The target is Cas2, a CRISPR-associated protein from Pseudomonas. An antibody Fv approaches it at a largely helical site that mixes charged and hydrophobic side chains.

Target: MIRVLLSLDLEKSEDQRDDFYAILESKGWKKTKDVDTVWTIKFTKLDPDNEDHYKRIRNRLASVFIEAATELKLKRVRYVAQLGNAEVIARVIKKADDKYKCFGGVLYPEK

Starting Fv: VH: EVKLQESGPSLVKPSQTLSLTCSVTGDSITNQKWSWIRQFPGNRLEYMGFVLTKNLPNYNPSLKSRISITRDTSKNQYYLDLNSVTTEDTAVYYCANLEKEYWGQGTTVTVSS VL: DIELTQSPATLSVTPGNSVSISCRASQSLTGYDGYSELFWYQQKSHESPRLLIKYDEPLESGIPSRFSGSGSGTDFTLSINSVETEDLAVYFCQQKRLNRITFGGGTKLEIK

A model of the two together, with the target as the first chain:
């Protein structure tokens, strides 16, 4: 079992926010009660000792957010995620060449 | 235990609107994808579409001009409306949730004069 | 949309023998994660379809071990090892890419 904690930032209207949340919930994501941007999911069939399974999760996250951005025509989705005991990742979903794609994000501010 | 049950007319005349209801018990329909699937004589299955929120229906392009899938969360029901039916719409109609693999038992609808 | 072509349309088999059912997709079903979203359903007479297999996941609860799925990309196979009389059904493949769900035409398994 690999557990995921994720924080999201979207550029959206109020209506798009609720529909985005419905898309995530329909895929089994759970929004935390007291921390507004935070979501969890667990992958019960994936092995925390298999490095390829972490790659599958990273790609699944990108796929879910590309689907959501495509359905809702969002400008941008940014997320930061912790996958089990792996290093924290940062990603940006945005349009490039008329298609939504996943790009690397910046985890910490430049100082 | 989650149960899905289709209800509606078994006979519809050509050019009319076919309207079906799916009643869901044992789970909330909120923020889940709720689908309609039909099965023609000869076993062929056709995915018709789903509804997630009032702003997020997703329809089979071949039906897009004729189909509407809606929901009423207060009744825990969702609906199919298929306009301008012909005899080619004669099928068994299933309600389903393909994420959780819930299926109704199906309802036979015949389109005939 | 992705078209799924099943073959054969009908199989007739003696109990104890093994069969294979083919499903071919008009384009690759391989996702970003290397998974193919290809599913197999069984439908017995007067019943709704029942999920047997999701891609390379373990069999669904209560599905006999004589059922197995294989393949990748565009070519997929459902295998039934040592067919039993209870396996009389129509079998469908299904794909689910980008919420554009399509089914194969079905394979009717008849028991001699």
């Amino acid at each position: 079992m690999i557990r995921v904690l994720l924080s999201l930032d979207l550029e959206k209207s109020e209506d798009q926010r609720d529909d985005f949340y419905a898309i995530l919930e329909s895929k089994g994501w759970k929004k935390t009660k007291d921390v507004d941007t935070v979501w969890t999911i667990k992958f019960t069939k994936l092995d925390p000792d298999n490095e390829d399974h972490y790659k599958r999760i990273r790609n699944r996250l990108a796929s879910v957010f590309i689907e959501a951005a495509t359905e809702l025509k969002l400008k941008r989705v940014r997320y930061v995620a912790q996958l089990g005991n792996a290093e924290v990742i940062a990603r940006v979903i945005k349009k490039a060449d008329d298609k939504y794609k996943c790009f690397g994000g910046v985890l910490y501010p430049e100082k | 235990e989650v149960k899905l049950q289709e209800s509606g007319p078994s006979l519809v005349k050509p050019s009319q609107t076919l309207s079906l209801t799916c009643s869901v018990t044992g789970d909330s329909i909120t923020n889940q994808k709720w689908s309609w699937i039909r099965q023609f004589p000869g076993n062929r299955l056709e995915y018709m579409g789903f509804v997630l929120t009032k702003n997020l229906p997703n329809y089979n392009p071949s039906l897009k001009s004729r189909i509407s899938i809606t929901r009423d969360t207060s009744k825990n029901q969702y609906y199919l409306d298929l306009n301008s039916v012909t005899t080619e719409d004669t099928a068994v109609y299933y309600c389903a949730n393909l994420e959780k693999e819930y299926w109704g038992q199906g309802t036979t609808v015949t389109v005939s004069s | 949309d992705i078209e799924l072509t099943q073959s054969p349309a009908t199989l007739s088999v003696t109990p104890g023998n093994s069969v294979s059912i083919s499903c071919r997709a008009s384009q690759s079903l391989t996702g970003y994660d290397g998974y193919s979203e290809l599913f197999w359903y069984q439908q017995k007479s007067h019943e709704s379809p029942r999920l047997l297999i999701k891609y390379d996941e373990p069999l669904e609860s209560g599905i006999p071990s004589r059922f197995s799925g294989s393949g990748s990309g565009t070519d997929f196979t459902l295998s039934i090892n040592s067919v039993e009389t209870e396996d009389l059904a129509v079998y469908f493949c299904q794909q689910k890419r980008l919420n554009r769900i399509t089914f194969g035409g079905g394979t009717k398994l008849e028991i001699k």

Numbering runs sequentially along each chain. All structures and outcomes here are computed, not measured in an assay. Each trial modifies the baseline, the best design so far, and its replacements carry forward only if it becomes the new baseline.

Trial 1. Is predicted binding lower or higher after heavy-chain N55R + N58G and light-chain S36N?

Prediction: Higher, making this the baseline. Heavy-chain N55 hydrogen-bonds to target D19, whereas the longer, positive arginine forms salt bridges with both D15 and D19. That charge match is the likeliest cause, since neither other new residue holds a target contact.

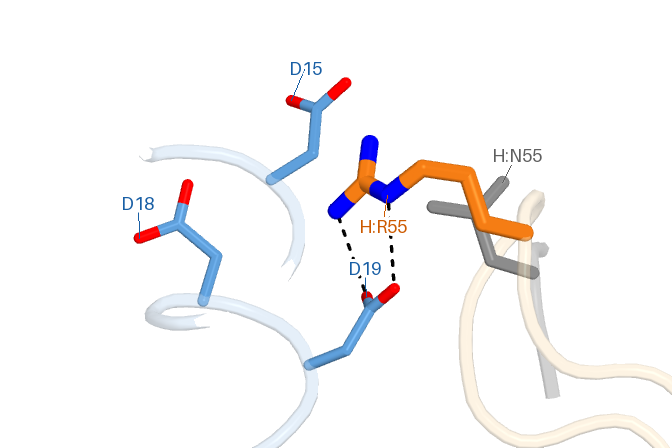
Heavy-chain N55R beside target D15, D18 and D19, with the old side chain gray, the new one orange and target residues blue. Only one of the repeated predictions is pictured each time, with dashes for its possible hydrogen bonds; a bond that most other predictions lack is treated as absent in the text.

Trial 2. Does the heavy-chain K33R + P57I variant gain or lose predicted affinity against the baseline?

Prediction: It gains affinity and becomes the baseline. Heavy-chain K33 only grazes target S26, but arginine forms a salt bridge with E71; position 57 stays out of contact. Heavy-chain E99 also gains a hydrogen bond to target S26 and a salt bridge with K27, and light-chain N99 a hydrogen bond to E71. This polar network plausibly explains the gain.

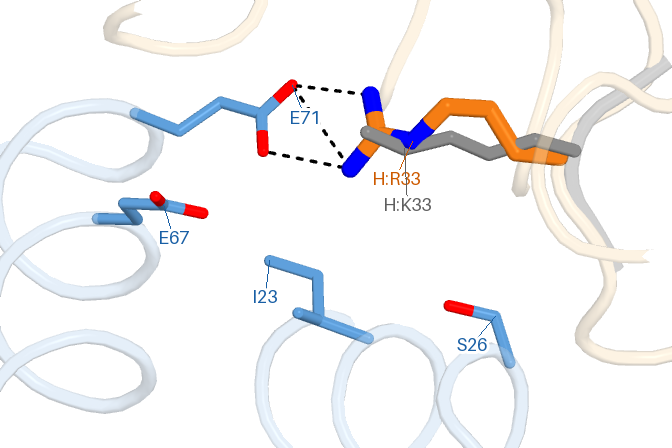
Heavy-chain K33R with target I23, S26, E67 and E71.

Trial 3. Does heavy-chain R33S + R55Q with light-chain Y32K + Y35P improve binding, or is it a liability?

Prediction: A liability. Neutral serine and glutamine give up the arginines' salt bridges. Light-chain Y32 packs against target A62, S63, I66 and C102, a patch that lysine leaves vacant. Light-chain position 35 moves from target R56 to N59 as the pose shifts, so blame is hard to assign.

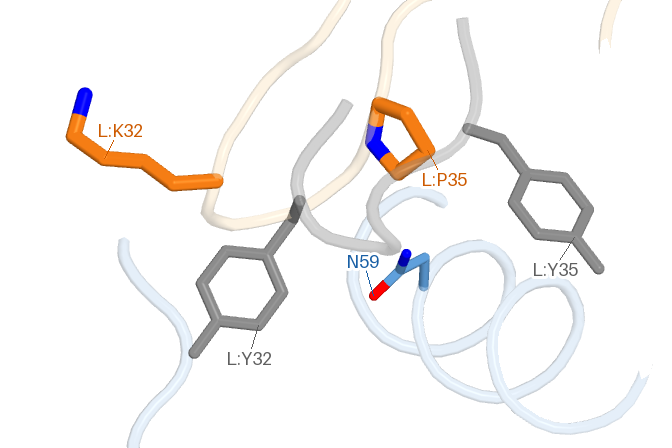
Light-chain Y32K + Y35P with target N59, the old binder superimposed on the new pose.

Trial 4. Where does heavy-chain T30I with light-chain L98F belong: stronger binder, weaker binder, or no change?

Prediction: Essentially no change, so the baseline stays. Heavy-chain position 30 makes no steady contact either way. The light-chain phenylalanine only brushes target E67, and neighboring N99 loses its hydrogen bond to target E71.

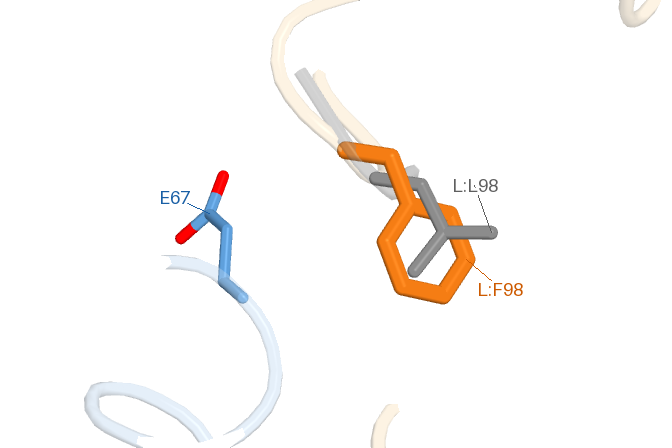
Light-chain L98F beside target E67.

Trial 5. Can you tell whether heavy-chain R33Y + R55K with light-chain E57D + N99S improves affinity?

Prediction: Affinity drops. Heavy-chain Y33 rests on target S26, and the E71 salt bridge is gone. Heavy-chain K55 keeps its charge but scarcely reaches target D15 and D19, suggesting that arginine's length and broad tip matter. Light-chain S99 loses the hydrogen bond to target E71, while position 57 remains out of contact.

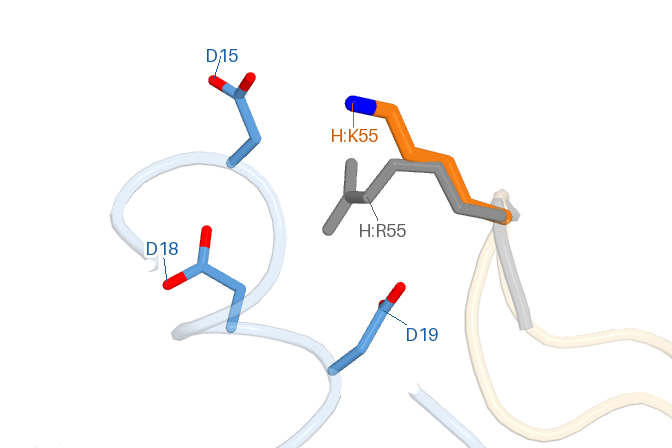
Heavy-chain R55K with target D15, D18 and D19.

Trial 6. Does the variant with heavy-chain F50G + E99R and light-chain D33E gain or lose affinity?

Prediction: It loses a great deal. Heavy-chain R99 hydrogen-bonds to the target backbone at S26 and K27 but cannot form glutamate's salt bridge with K27. Light-chain position 33 leaves target N59, S63 and R60 for K55 and a salt bridge with R58. Glycine removes a heavy-chain ring that only grazes target E71.

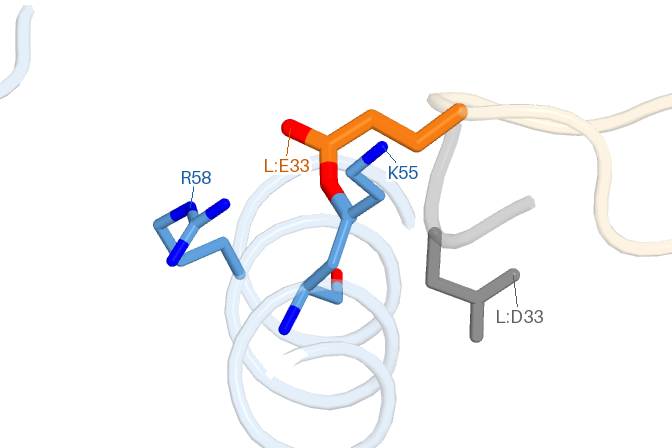
Light-chain D33E with target K55 and R58, the old binder superimposed on the new pose.

Trial 7. Is binding lower or higher after heavy-chain N31I + F50L and light-chain D33S?

Prediction: Much lower. Heavy-chain I31 still packs on target A22 and E25, but asparagine's hydrogen bond to E25 and the backbone bond with S26 disappear. Uncharged light-chain S33 loses the salt bridge with target R60, and heavy-chain L50 makes no steady contact.

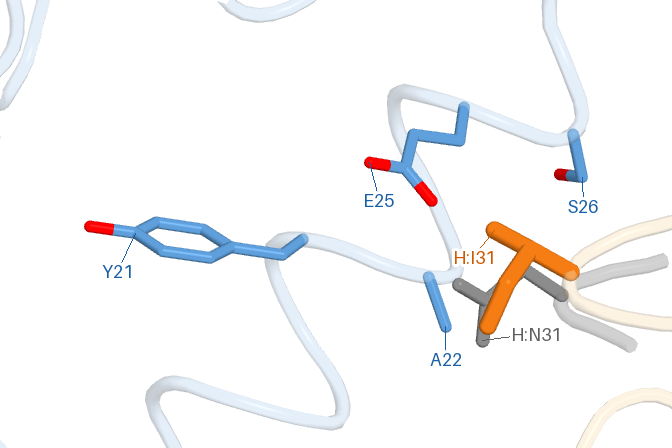
Heavy-chain N31I among target Y21, A22, E25 and S26.

Trial 8. Compared with the baseline, does heavy-chain E99T with light-chain Y32F gain or lose affinity?

Prediction: It loses affinity. The short, neutral threonine forfeits glutamate's bonds to target S26 and K27. Phenylalanine keeps only I66 from tyrosine's target patch, hinting that the hydroxyl helps seat the ring. Either loss could be responsible.

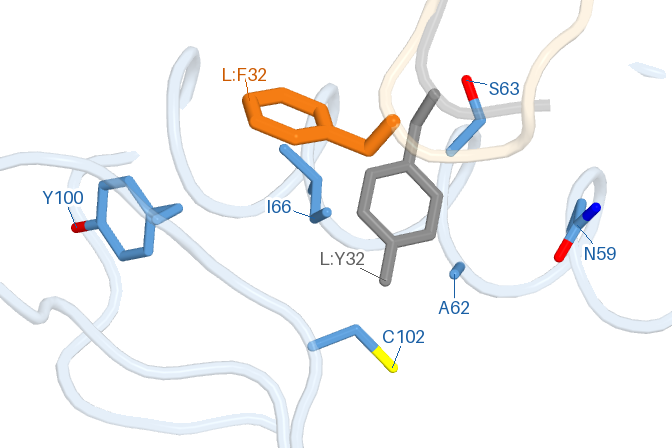
Light-chain Y32F near target A62, S63, I66 and C102.

Trial 9. Is heavy-chain N31S + F50V + L56F with light-chain E57Q an improvement or a liability?

Prediction: A severe liability. Heavy-chain S31 keeps both hydrogen bonds but leaves target A22. Heavy-chain F56 retains target I23 and L72 while trading D19 for E71, and E99 loses its bond to S26. Heavy-chain V50 and light-chain Q57 make no steady contact. These modest changes hardly explain so large a drop; heavy-chain F50 may support the surrounding loops.

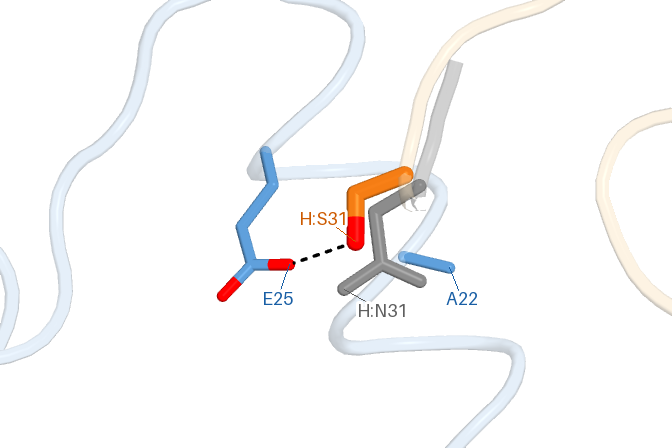
Heavy-chain N31S beside target A22 and E25.

Trial 10. Is heavy-chain K54P with light-chain G31K + P58Q + L98F a stronger binder, a weaker one, or unchanged?

Prediction: Stronger, and it becomes the baseline. Light-chain F98 now lies against target E67 and T70, and neighboring R97 gains a salt bridge with E67. These may outweigh light-chain K31 approaching the like charge of target R60 and Y35 loosening from R56. Heavy-chain P54 and light-chain Q58 make no steady contact. Since L98F brings no predicted gain in trial 4, its value may depend on its partners.

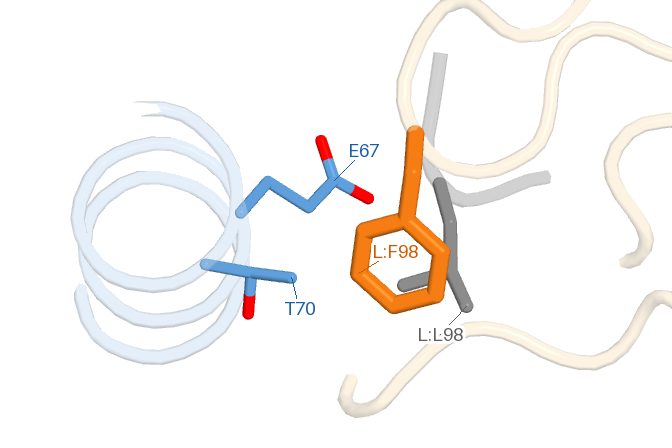
Light-chain L98F with target E67 and T70.

Trial 11. Would you expect heavy-chain F50S with light-chain Y32T + R97S to improve affinity?

Prediction: No, affinity drops sharply. None of the smaller side chains holds a target contact. The light chain loses both its aromatic cover over target I66 and its salt bridge with E67, while the heavy chain again lacks F50.

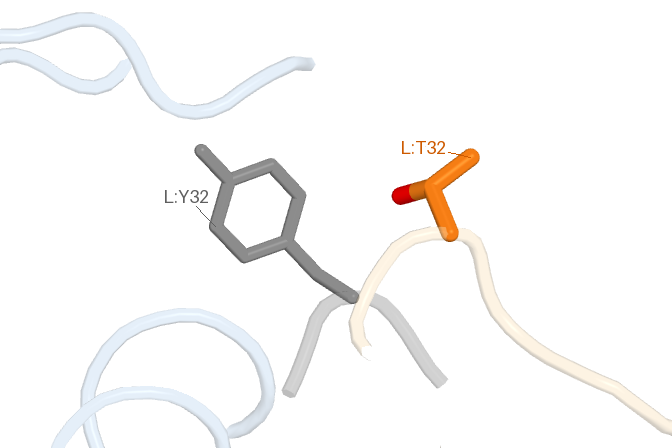
Light-chain Y32T, the old binder superimposed on the new pose, with no target residue near enough to draw.

Trial 12. Does heavy-chain N31D + L56R with light-chain Y32F gain or lose affinity?

Prediction: It loses heavily. No reliable pose emerges, so explanations rest on the baseline's contacts. Aspartate would face a like charge at target E25, arginine would bring charge to hydrophobic I23 and L72, and phenylalanine lacks tyrosine's hydroxyl.

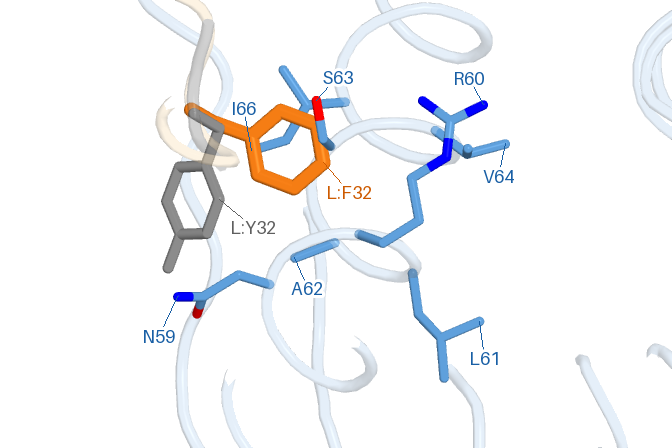
Light-chain Y32F near target A62, S63 and I66, the variant superimposed on the earlier pose.

Trial 13. Does binding fall or rise after heavy-chain F50D + L56Y and light-chain Y32N + F98R?

Prediction: It falls steeply, and the model cannot place the Fv with confidence. Aspartate would put negative charge near target E71, and tyrosine may crowd leucine's spot on I23 and L72. The light chain gives up the rings that cover target I66 and T70.

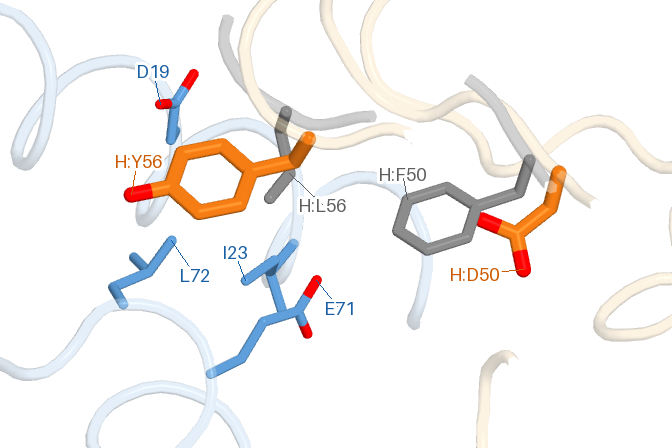
Heavy-chain L56Y + F50D with target D19, I23, E71 and L72.

Trial 14. Does heavy-chain N31D with light-chain D33N help or hinder binding?

Prediction: It hinders binding badly, leaving the pose uncertain. Both replacements preserve size but alter charge. Heavy-chain D31 cannot donate asparagine's hydrogen bond to target E25 and probably repels it. Light-chain D33, which sits on target N59 and S63, loses its negative charge near R60.

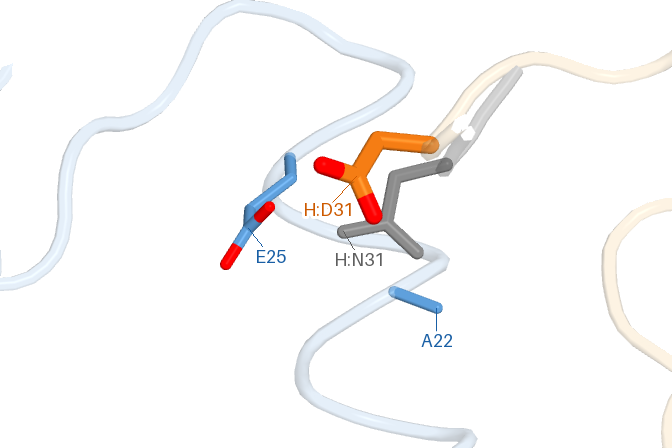
Heavy-chain N31D beside target A22 and E25, the variant superimposed on the earlier pose.

Trial 15. Does heavy-chain L52G + R55K with light-chain K31T + Y32W gain or lose affinity against the baseline?

Prediction: It loses much of its affinity, with no dependable pose. Glycine removes leucine's packing on target A22 and I23, lysine may again fall short of D19, and tryptophan may be too bulky for tyrosine's patch. Any relief from removing the like charge near target R60 appears insufficient.

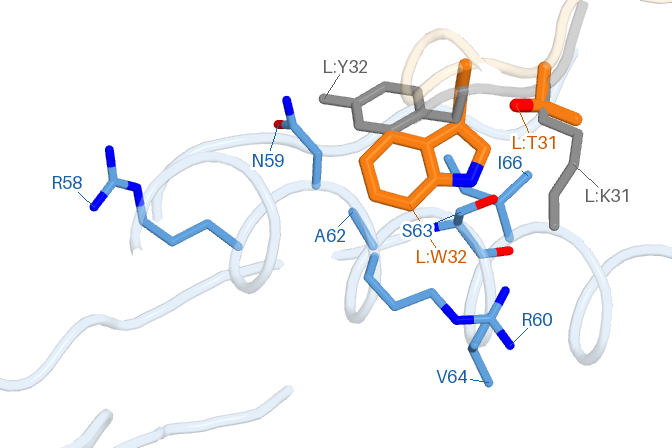
Light-chain Y32W + K31T near target R60, S63 and I66, the variant superimposed on the earlier pose.

Trial 16. How would you class heavy-chain R55L + L56I with light-chain Y35W: stronger, weaker, or unchanged?

Prediction: Far weaker, and the placement is unresolved. Leucine cannot form arginine's salt bridge with target D19, and isoleucine's earlier branch may fit I23 and L72 poorly. Light-chain Y35 only skims target R56, so the contacts say little about tryptophan.

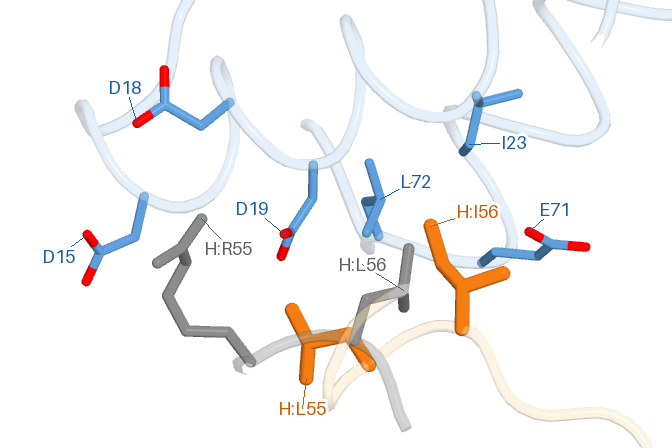
Heavy-chain L56I + R55L with target D15, D19, I23 and L72.

Trial 17. Can you say whether heavy-chain L56G with light-chain E37L improves affinity?

Prediction: Affinity drops greatly, and no trustworthy pose is found. Glycine removes the side chain spanning target D19, I23, E71 and L72, the likelier cause. Light-chain E37L removes a like charge near target E67, but its own effect cannot be separated.

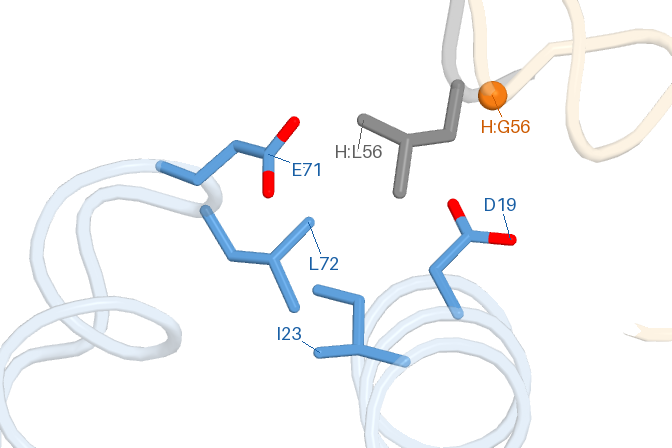
Heavy-chain L56G with target D19, I23, E71 and L72, the variant superimposed on the earlier pose.

The best design is that of trial 10, with a confidently modelled interface and predicted binding far better than at the start. It carries heavy-chain K33R + K54P + N55R + P57I + N58G and light-chain G31K + S36N + P58Q + L98F.

Final Fv: VH: EVKLQESGPSLVKPSQTLSLTCSVTGDSITNQRWSWIRQFPGNRLEYMGFVLTPRLIGYNPSLKSRISITRDTSKNQYYLDLNSVTTEDTAVYYCANLEKEYWGQGTTVTVSS VL: DIELTQSPATLSVTPGNSVSISCRASQSLTKYDGYNELFWYQQKSHESPRLLIKYDEQLESGIPSRFSGSGSGTDFTLSINSVETEDLAVYFCQQKRFNRITFGGGTKLEIK

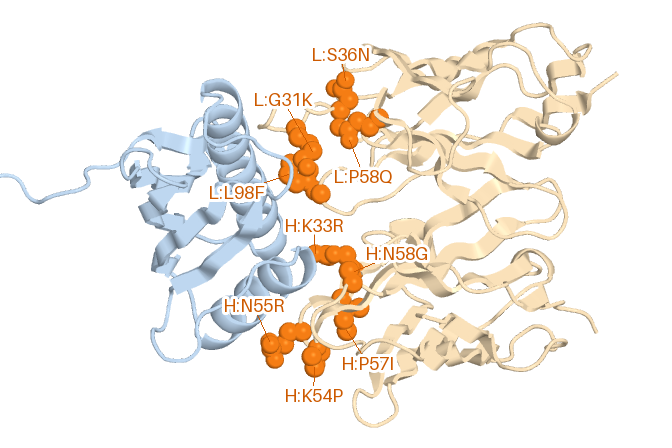
The final complex, with the target pale blue, the binder pale orange and side chains that differ from the start as orange spheres.

No trial isolates one replacement, so the lessons are inferences. The predictions favor meeting the target's acidic residues with arginine: heavy-chain R55 at D15 and D19, heavy-chain R33 at E71, and light-chain R97 at E67. They also favor acidic heavy-chain E99 opposite target K27, neutral hydrogen-bonding heavy-chain N31 at E25, and light-chain D33 by N59 and S63.

For packing, they favor heavy-chain L52 and L56 over target A22, I23 and L72, and light-chain Y32 over the I66 patch. Light-chain F98 suits target E67 and T70 in the final setting.

They argue against negative charge facing target E25, lysine in place of heavy-chain R55, and even similar substitutes for heavy-chain L56 or light-chain Y32. They also favor keeping heavy-chain F50: despite its slight contact, every variant that replaces it is predicted to bind far worse.